User: A single tyrosine stands out among the leucines, valines and isoleucines at a site on Rpo11, a DNA-directed RNA polymerase subunit from unclassified Euryarchaeota. I have a 71-residue minibinder for that site.

The target sequence is: MPVKVLQQDKTELRVRFIGESHTSLQVLRERLNSDKGVDYANYFPGHPDLDEPEFFIRTNKGVDPAKLLKKLLSDIQGDYTALKI

The starting design is: MEKLRRLAEEAEEVPDDGGIASLKRQKSIVDKALKEIDEIEENGEEEDEEEYIETILILLIKAIKILLKVN

Here is the predicted structure of the unmutated complex.
């Protein structure tokens, strides 16, 4: 499993990505921070020798992080489908 | 939950080569996974919420990579 949940709350989620590129994580951060249900999202690349970045997400009150992530997945699926590949 | 986990495992196996065949396969996997997620939420099957979240995040990264390659 290249993703590990480190901490979970009703409105907070902290995970570790294993072996993921900086480019993909930057897009994830940008998309999350653009979502109206997200208070704050950022990631910390960690020590250069470890390459196991930690990603933090805090949602607004009443917004379930898991449902927000599913919504984002659906939004991204819609985006690339519109580009007709 | 087992079907969703299997789909994420399949997504990890798709080559990251930017080829049309790989992109179409990854798109198909993500499409199927979204249907499985809808079914899980409808039935309330959340035996391991951490694994559910981990699986969605894996698929999110794969979907982002699709978007990056077609755009």
């Amino acid at each position: 499993m290249p993703v590990k949940v480190l901490q979970q709350d009703k409105t907070e989620l902290r995970v570790r990505f294993i072996g993921e590129s900086h480019t993909s994580l930057q897009v994830l951060r940008e998309r999350l921070n653009s979502d109206k249900g997200v208070d704050y999202a950022n990631y910390f690349p960690g020590h250069p020798d470890l390459d196991e970045p930690e990603f933090f997400i805090r949602t607004n009150k009443g917004v379930d992080p898991a449902k927000l992530l599913k919504k984002l997945l659906s939004d991204i699926q819609g985006d690339y489908t519109a580009l007709k590949i | 939950m087992e079907k969703l986990r299997r789909l994420a495992e399949e997504a990890e196996e798709v080559p990251d080569d930017g080829g049309i065949a790989s992109l179409k396969r990854q798109k198909s996997i993500v499409d199927k996974a979204l249907k499985e997620i809808d079914e899980i939420e409808e039935n309330g099957e959340e035996e391991d919420e951490e694994e559910y979240i981990e699986t969605i995040l894996i698929l999110l990264i794969k979907a982002i990579k699709i978007l990056l390659k077609v755009n």

How do they meet?

Advisor: The binder's third helix lies along a largely hydrophobic surface of target strands and helices. Its second helix runs beside the target helix bearing that tyrosine, Tyr80. All structures and binding changes here are computed, not measured.

User: Would K27R be a gain or a loss for binding?

Advisor: A predicted loss. Binder Lys27, in the second helix, rests against target Tyr80, Thr81 and Ile85. Arginine keeps the charge and the same neighbours, now hydrogen bonding to Thr81, so the contacts don't explain the decline.

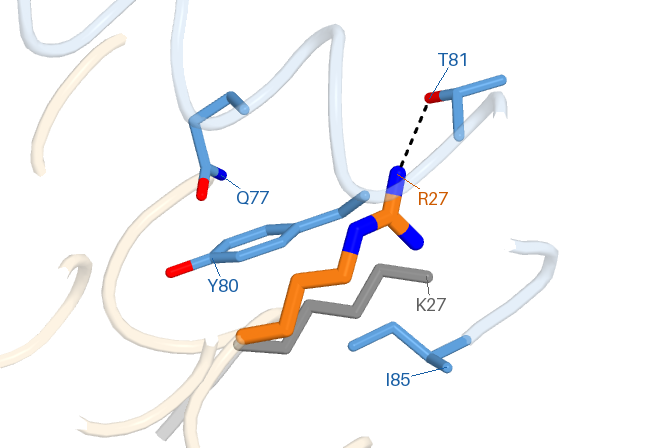
K27R beside target Gln77, Tyr80, Thr81 and Ile85, with the old side chain gray, the new one orange and target residues blue. In every panel, a dashed line is a polar contact in that particular model; some don't hold up in repeat predictions, and the text doesn't count them.

User: In short, what is the expected effect of K27P?

Advisor: It is expected to diminish binding. Proline still touches target Tyr80 and Ile85 but loses Thr81, and contacts shift along the binder's third helix. Lacking a backbone amide hydrogen, proline probably distorts the helix it sits in.

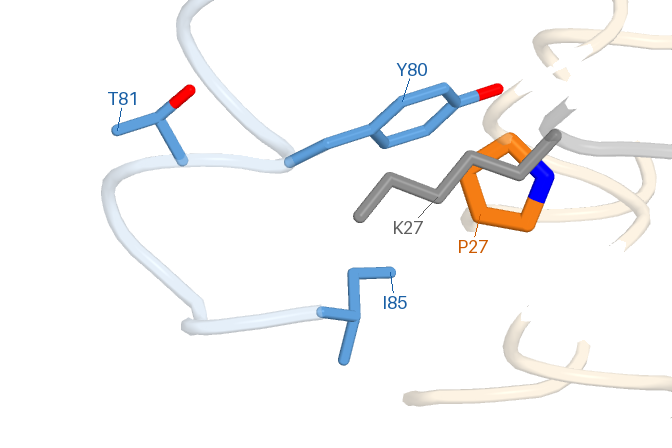
K27P with target Tyr80, Thr81 and Ile85.

User: What does L60R do to binding?

Advisor: It greatly weakens predicted binding. Binder Leu60, midway along the third helix, nestles among target Leu69, Leu72 and Leu73. Arginine trades Leu69 for Ile76 and approaches target Arg31. Burying a positive charge among hydrocarbons, near another positive charge, is the likely cost.

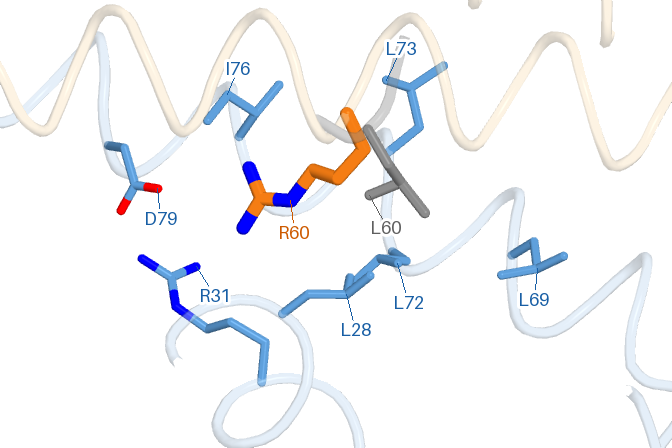
L60R with target Arg31, Leu69, Leu72, Leu73 and Ile76.

User: Would V70A be a gain or a loss?

Advisor: A predicted gain, so this design becomes the current lead. Binder Val70, at the end of the third helix, touches target Leu83 and Ile85, while alanine reaches only Ile85. Elsewhere, binder Val30 gains target Tyr80 and binder Leu67 loses target Ile76. A smaller side chain may let this end settle more comfortably.

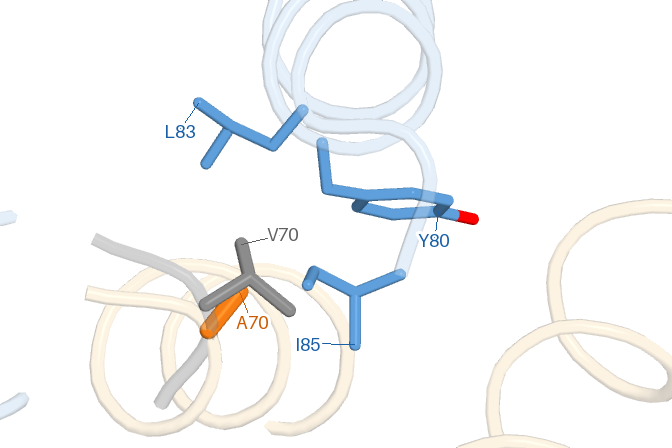
V70A with target Tyr80, Leu83 and Ile85.

User: What effect is expected from E49F, I53V, L59Y and L67N together?

Advisor: They are expected to diminish binding sharply. In the binder's third helix, Phe49 removes a like-charge pairing with target Asp64 but forfeits the hydrogen bond to Gln8. Binder Val53 no longer reaches target Ala66, Tyr59 keeps target Leu73, and Asn67 only grazes target Asp79 and Tyr80, where leucine packs. Thinner hydrophobic contact may be responsible, but no mutation is isolated.

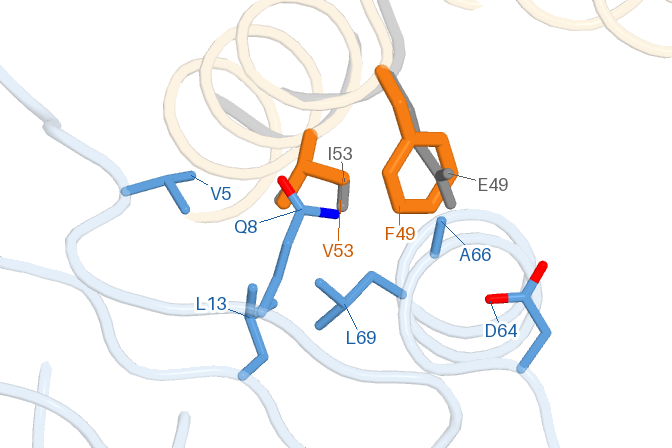
I53V and E49F with target Val5, Gln8, Leu13, Asp64 and Ala66.

User: What does I64F do to binding?

Advisor: It weakens modelled binding severely. Binder Ile64, in the third helix, fits against target Ser24, Val27, Leu28 and Ile76. Phenylalanine loses Ser24 and extends to target Arg31. Both side chains are hydrophobic, so the ring is probably the wrong size or shape for this pocket.

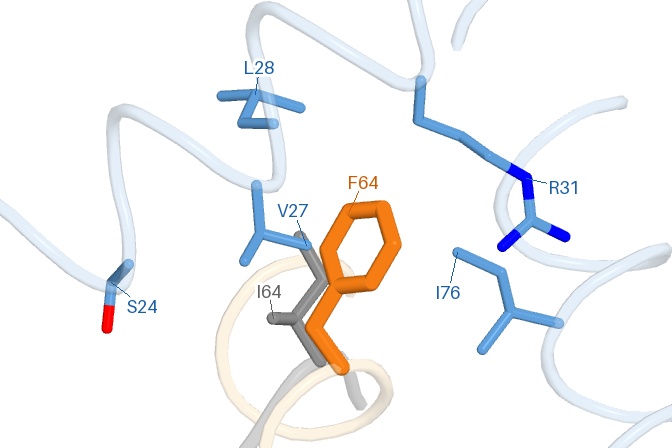
I64F with target Ser24, Val27, Leu28, Arg31 and Ile76.

User: Is L23F a gain or a loss?

Advisor: Neither one, by prediction. Binder Leu23, in the second helix, merely brushes target Ile85, whereas phenylalanine lies against Tyr80, Leu83 and Ile85. Losses elsewhere, including binder Asp31's hydrogen bond to target Tyr80, may cancel the benefit. The mutation is not kept.

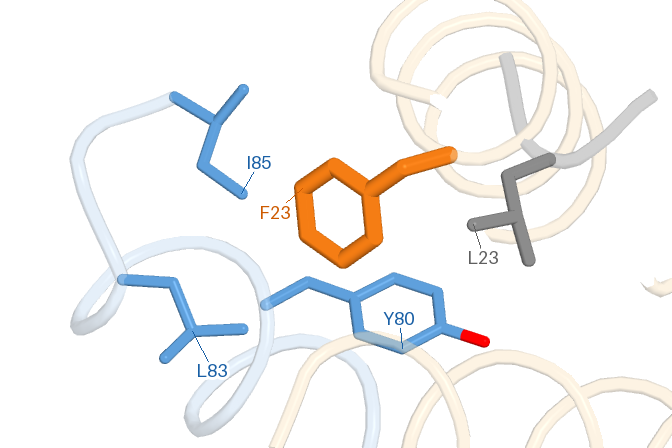
L23F with target Tyr80, Leu83 and Ile85.

User: Briefly, what should I expect from E41D, Y52W, L60Y and A63L?

Advisor: Much diminished binding is expected. Binder Asp41, in the second helix, gains a salt bridge to target Lys70, and Trp52, in the third, newly reaches target Ala66. Binder Leu63 touches target Ile76 as alanine does, while Tyr60 leaves target Leu69 for Leu28 and Ile76. Extra bulk and a hydroxyl in the hydrophobic centre may outweigh the additions, though this step cannot separate them.

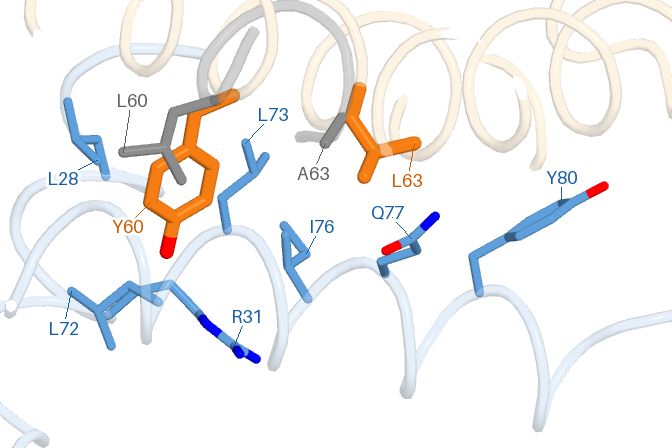
L60Y and A63L with target Leu28, Leu72, Leu73 and Ile76.

User: What do K27P, L34V, E49R and I56L do to binding?

Advisor: They weaken it greatly in the prediction. Binder Arg49 turns the like-charge pairing with target Asp64 into a salt bridge. However, binder Val34, in the second helix, loses target Ser74, and Leu56, in the third, swaps target Lys70 for Ala66. Binder Pro27 keeps target Tyr80 but is unfavorable alone, so it plausibly contributes.

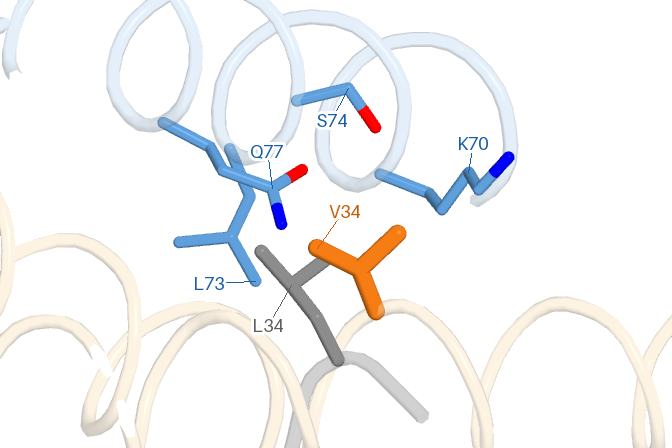
L34V with target Lys70, Leu73, Ser74 and Gln77.

User: Would I66V be a gain or a loss?

Advisor: A computed gain, and it joins V70A in the current lead. Binder Ile66, in the third helix, presses on target Tyr80, which valine hardly reaches. Binder Leu23 and Gln26 now meet that ring, while Val30 and Asp31 lose it. The trim may let the tyrosine sit better against the second helix.

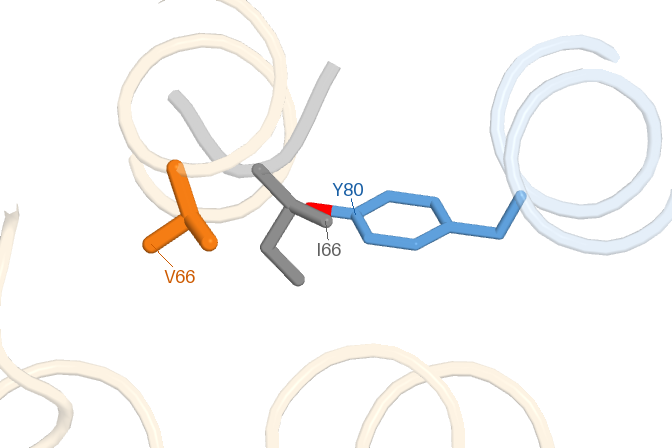
I66V with target Tyr80.

User: What is the expected effect of E12L, E50G, V66A and L67F?

Advisor: They are expected to diminish binding. Binder Leu12, in the first helix, gives up a hydrogen bond to the backbone of target Met1 and touches Pro2 instead. Binder Gly50 nearly loses target Val5, Ala66 stays marginal at target Tyr80, and Phe67 adds target Leu83. The lost bond or glycine's poor helix-forming tendency could matter, but neither is isolated.

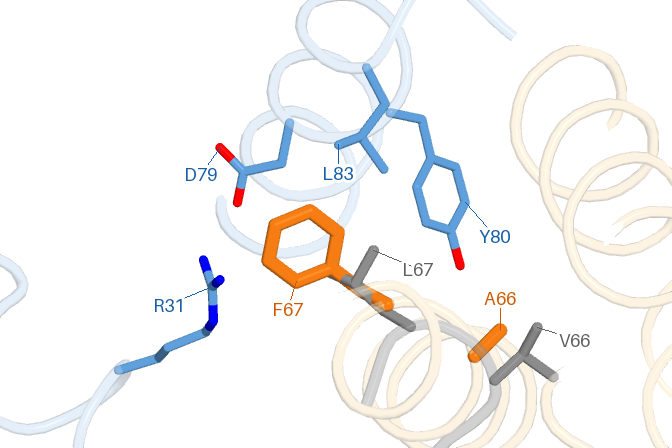
L67F and V66A with target Asp79, Tyr80 and Leu83.

User: What happens to binding with K24Y, E54L, A63L and L67F?

Advisor: It is predicted to weaken sharply. Binder Leu54 still lies along the target strand from Val3 to Val5, but cannot make glutamate's hydrogen bond to the Val5 backbone. Binder Tyr24 loses target Ile85, Leu63 pushes against target Leu73, Ile76 and Gln77, and Phe67 has no lasting contact. Any of these could contribute.

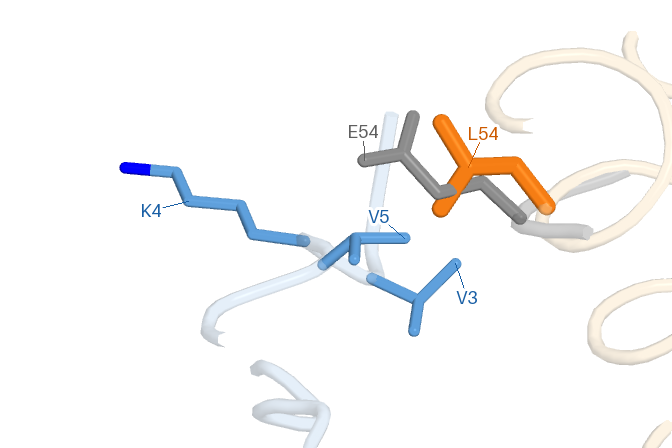
E54L with target Val3, Lys4 and Val5.

User: Is V30Q a gain or a loss?

Advisor: A predicted loss. Binder Val30, in the second helix, touches target Leu73 and Gln77. Glutamine hydrogen bonds to Gln77 but leaves Leu73, while binder Leu23 and Gln26 slip off target Tyr80. The polar bonding apparently fails to repay the lost packing.

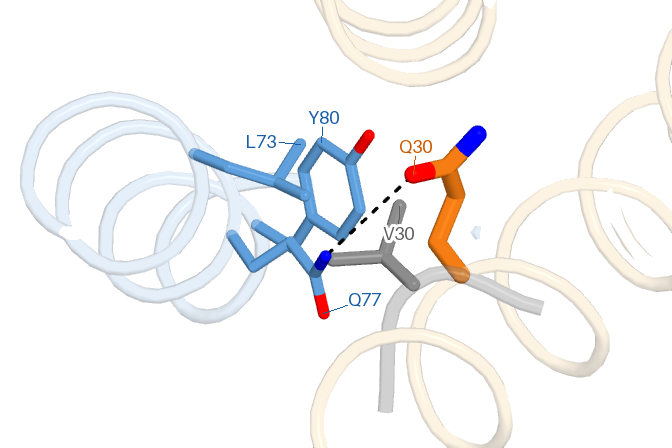
V30Q with target Leu73, Gln77 and Tyr80.

User: What is expected of V30I, L60I, L68I and N71Q?

Advisor: They are expected to enhance binding, and all four enter the current lead. Binder Ile30 keeps target Leu73 and Gln77 and adds Tyr80. Binder Ile60 exchanges target Leu28 for Leu69, Ile68 retains target Thr23 and Val27, and the binder's terminal residue still has no steady partner. These conservative changes may refine the fit, but the credit belongs to the set.

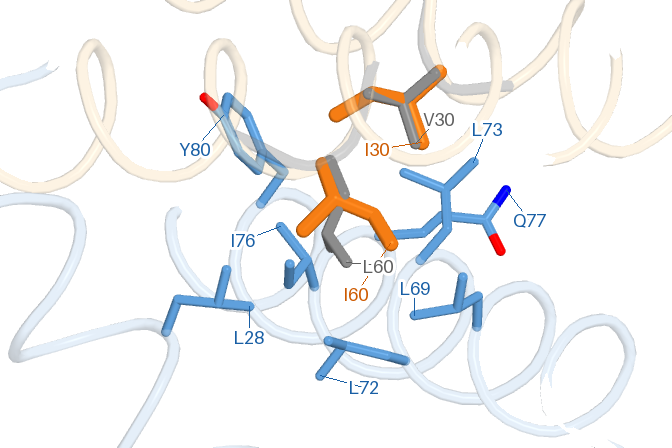
L60I and V30I with target Leu28, Leu69, Leu72, Leu73, Gln77 and Tyr80.

User: What does E50A do to binding?

Advisor: Nothing notable; predicted binding holds steady. Early in the binder's third helix, alanine touches target Val5 just as Glu50 does, suggesting the carboxylate adds little. The current lead keeps its glutamate.

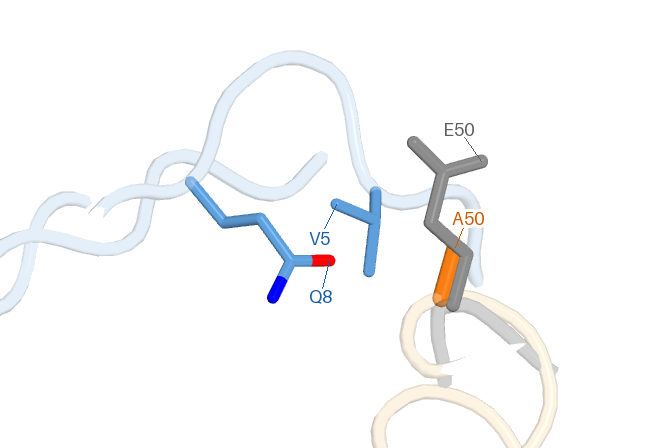
E50A with target Val5 and Gln8.

User: Would E41D be a gain or a loss?

Advisor: Neither one, as modelled, and it is not carried forward. Binder Glu41 forms salt bridges with target Lys67 and Lys70, while the shorter aspartate pairs only with Lys70. The Lys67 bridge may be worth little, as is common where water competes for charges.

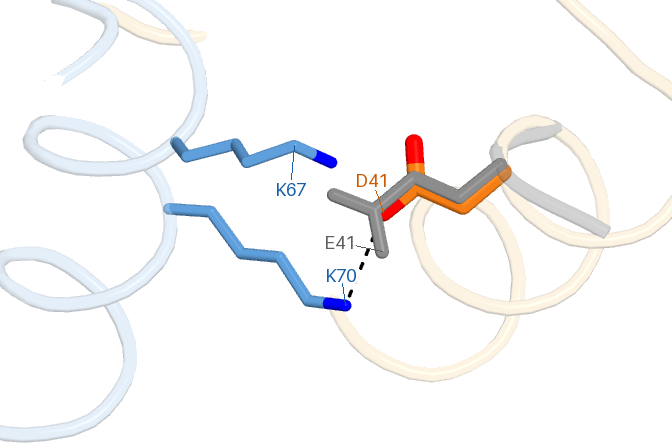
E41D with target Lys67 and Lys70.

User: What is the expected effect of A63I?

Advisor: It is expected to diminish binding. Binder Ala63 touches target Tyr80 and hydrogen bonds to it through its own backbone. Isoleucine preserves this and adds target Leu73 and Ile76, but binder Ile30 and Leu59 lose Leu73. The larger side chain seems to crowd out its neighbours.

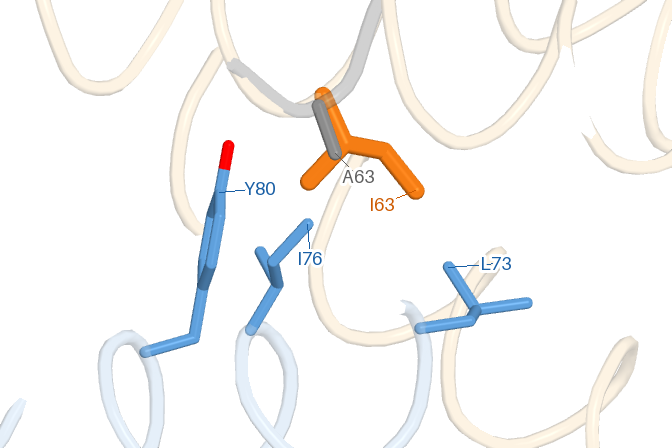
A63I with target Leu73, Ile76 and Tyr80.

User: What do L34I, E41I, L59R and K65I do to binding?

Advisor: They greatly weaken predicted binding. Binder Ile41 loses the salt bridges to target Lys67 and Lys70, and Ile65 trades the bridge to target Glu20 for contact with Ser24. Binder Ile34 loses target Ser74, and Arg59 leaves target Leu73. Removing charge pairs and packing together probably explains this step, though the shares are unknown.

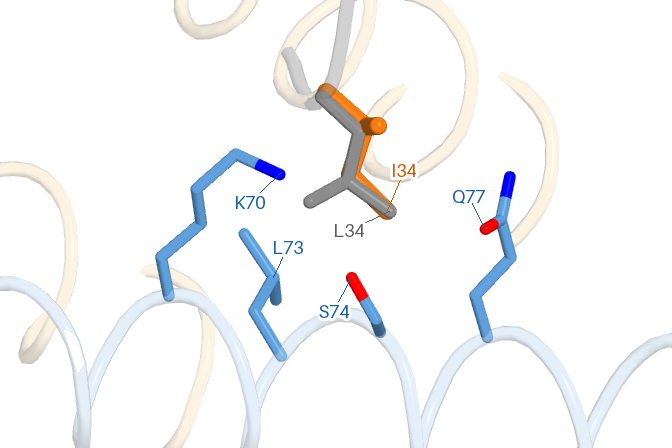
L34I with target Lys70, Leu73, Ser74 and Gln77.

User: Which design comes out best overall?

Advisor: The one carrying V30I, L60I, I66V, L68I, V70A and N71Q. It is predicted to bind far better than the start, and its interface is modelled with confidence.

Its sequence is: MEKLRRLAEEAEEVPDDGGIASLKRQKSIIDKALKEIDEIEENGEEEDEEEYIETILILIIKAIKVLIKAQ

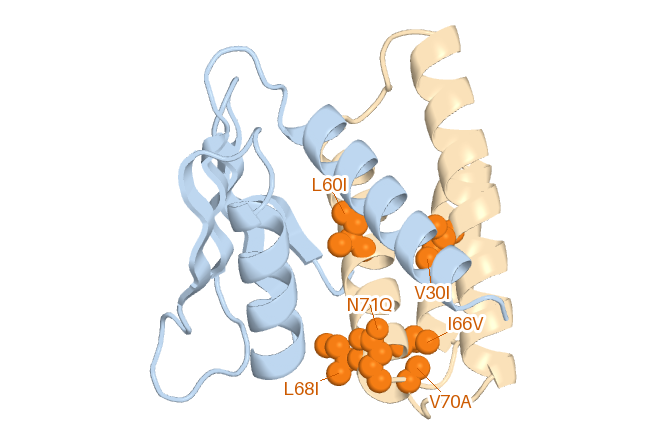
The final complex, with the target pale blue, the binder pale orange and side chains that differ from the start as orange spheres.

User: What does this target want from a binder?

Advisor: The predictions favor an aliphatic face on the third helix. Binder Ile53, Leu57 and Ile58 cover the target's strands, Ile61 reaches target Phe17 and Leu28, and Ile60 and Ile64 fit against its leucine-rich helices. On the second helix, hydrophobic Ile30 and Leu34 cover target Leu73. Around target Tyr80 and the nearby tail, the favored binder residues are lysine at 27 and small side chains: alanine at 63 and 70, and valine at 66.

The best design also keeps a polar rim: binder Glu54 to the target Val5 backbone, Asp31 to target Gln77, Asp38 and Glu41 to target Lys70, and Lys65 to target Glu20. No step removes one of these alone, so their individual worth is uncertain. Binder positions 23, 41 and 50 tolerate phenylalanine, aspartate and alanine respectively.

The predictions disfavor arginine at binder position 60, phenylalanine at 64, added bulk at 63, glutamine at 30, and proline or arginine at 27. They favor a snug fit over extra contacts that displace existing packing.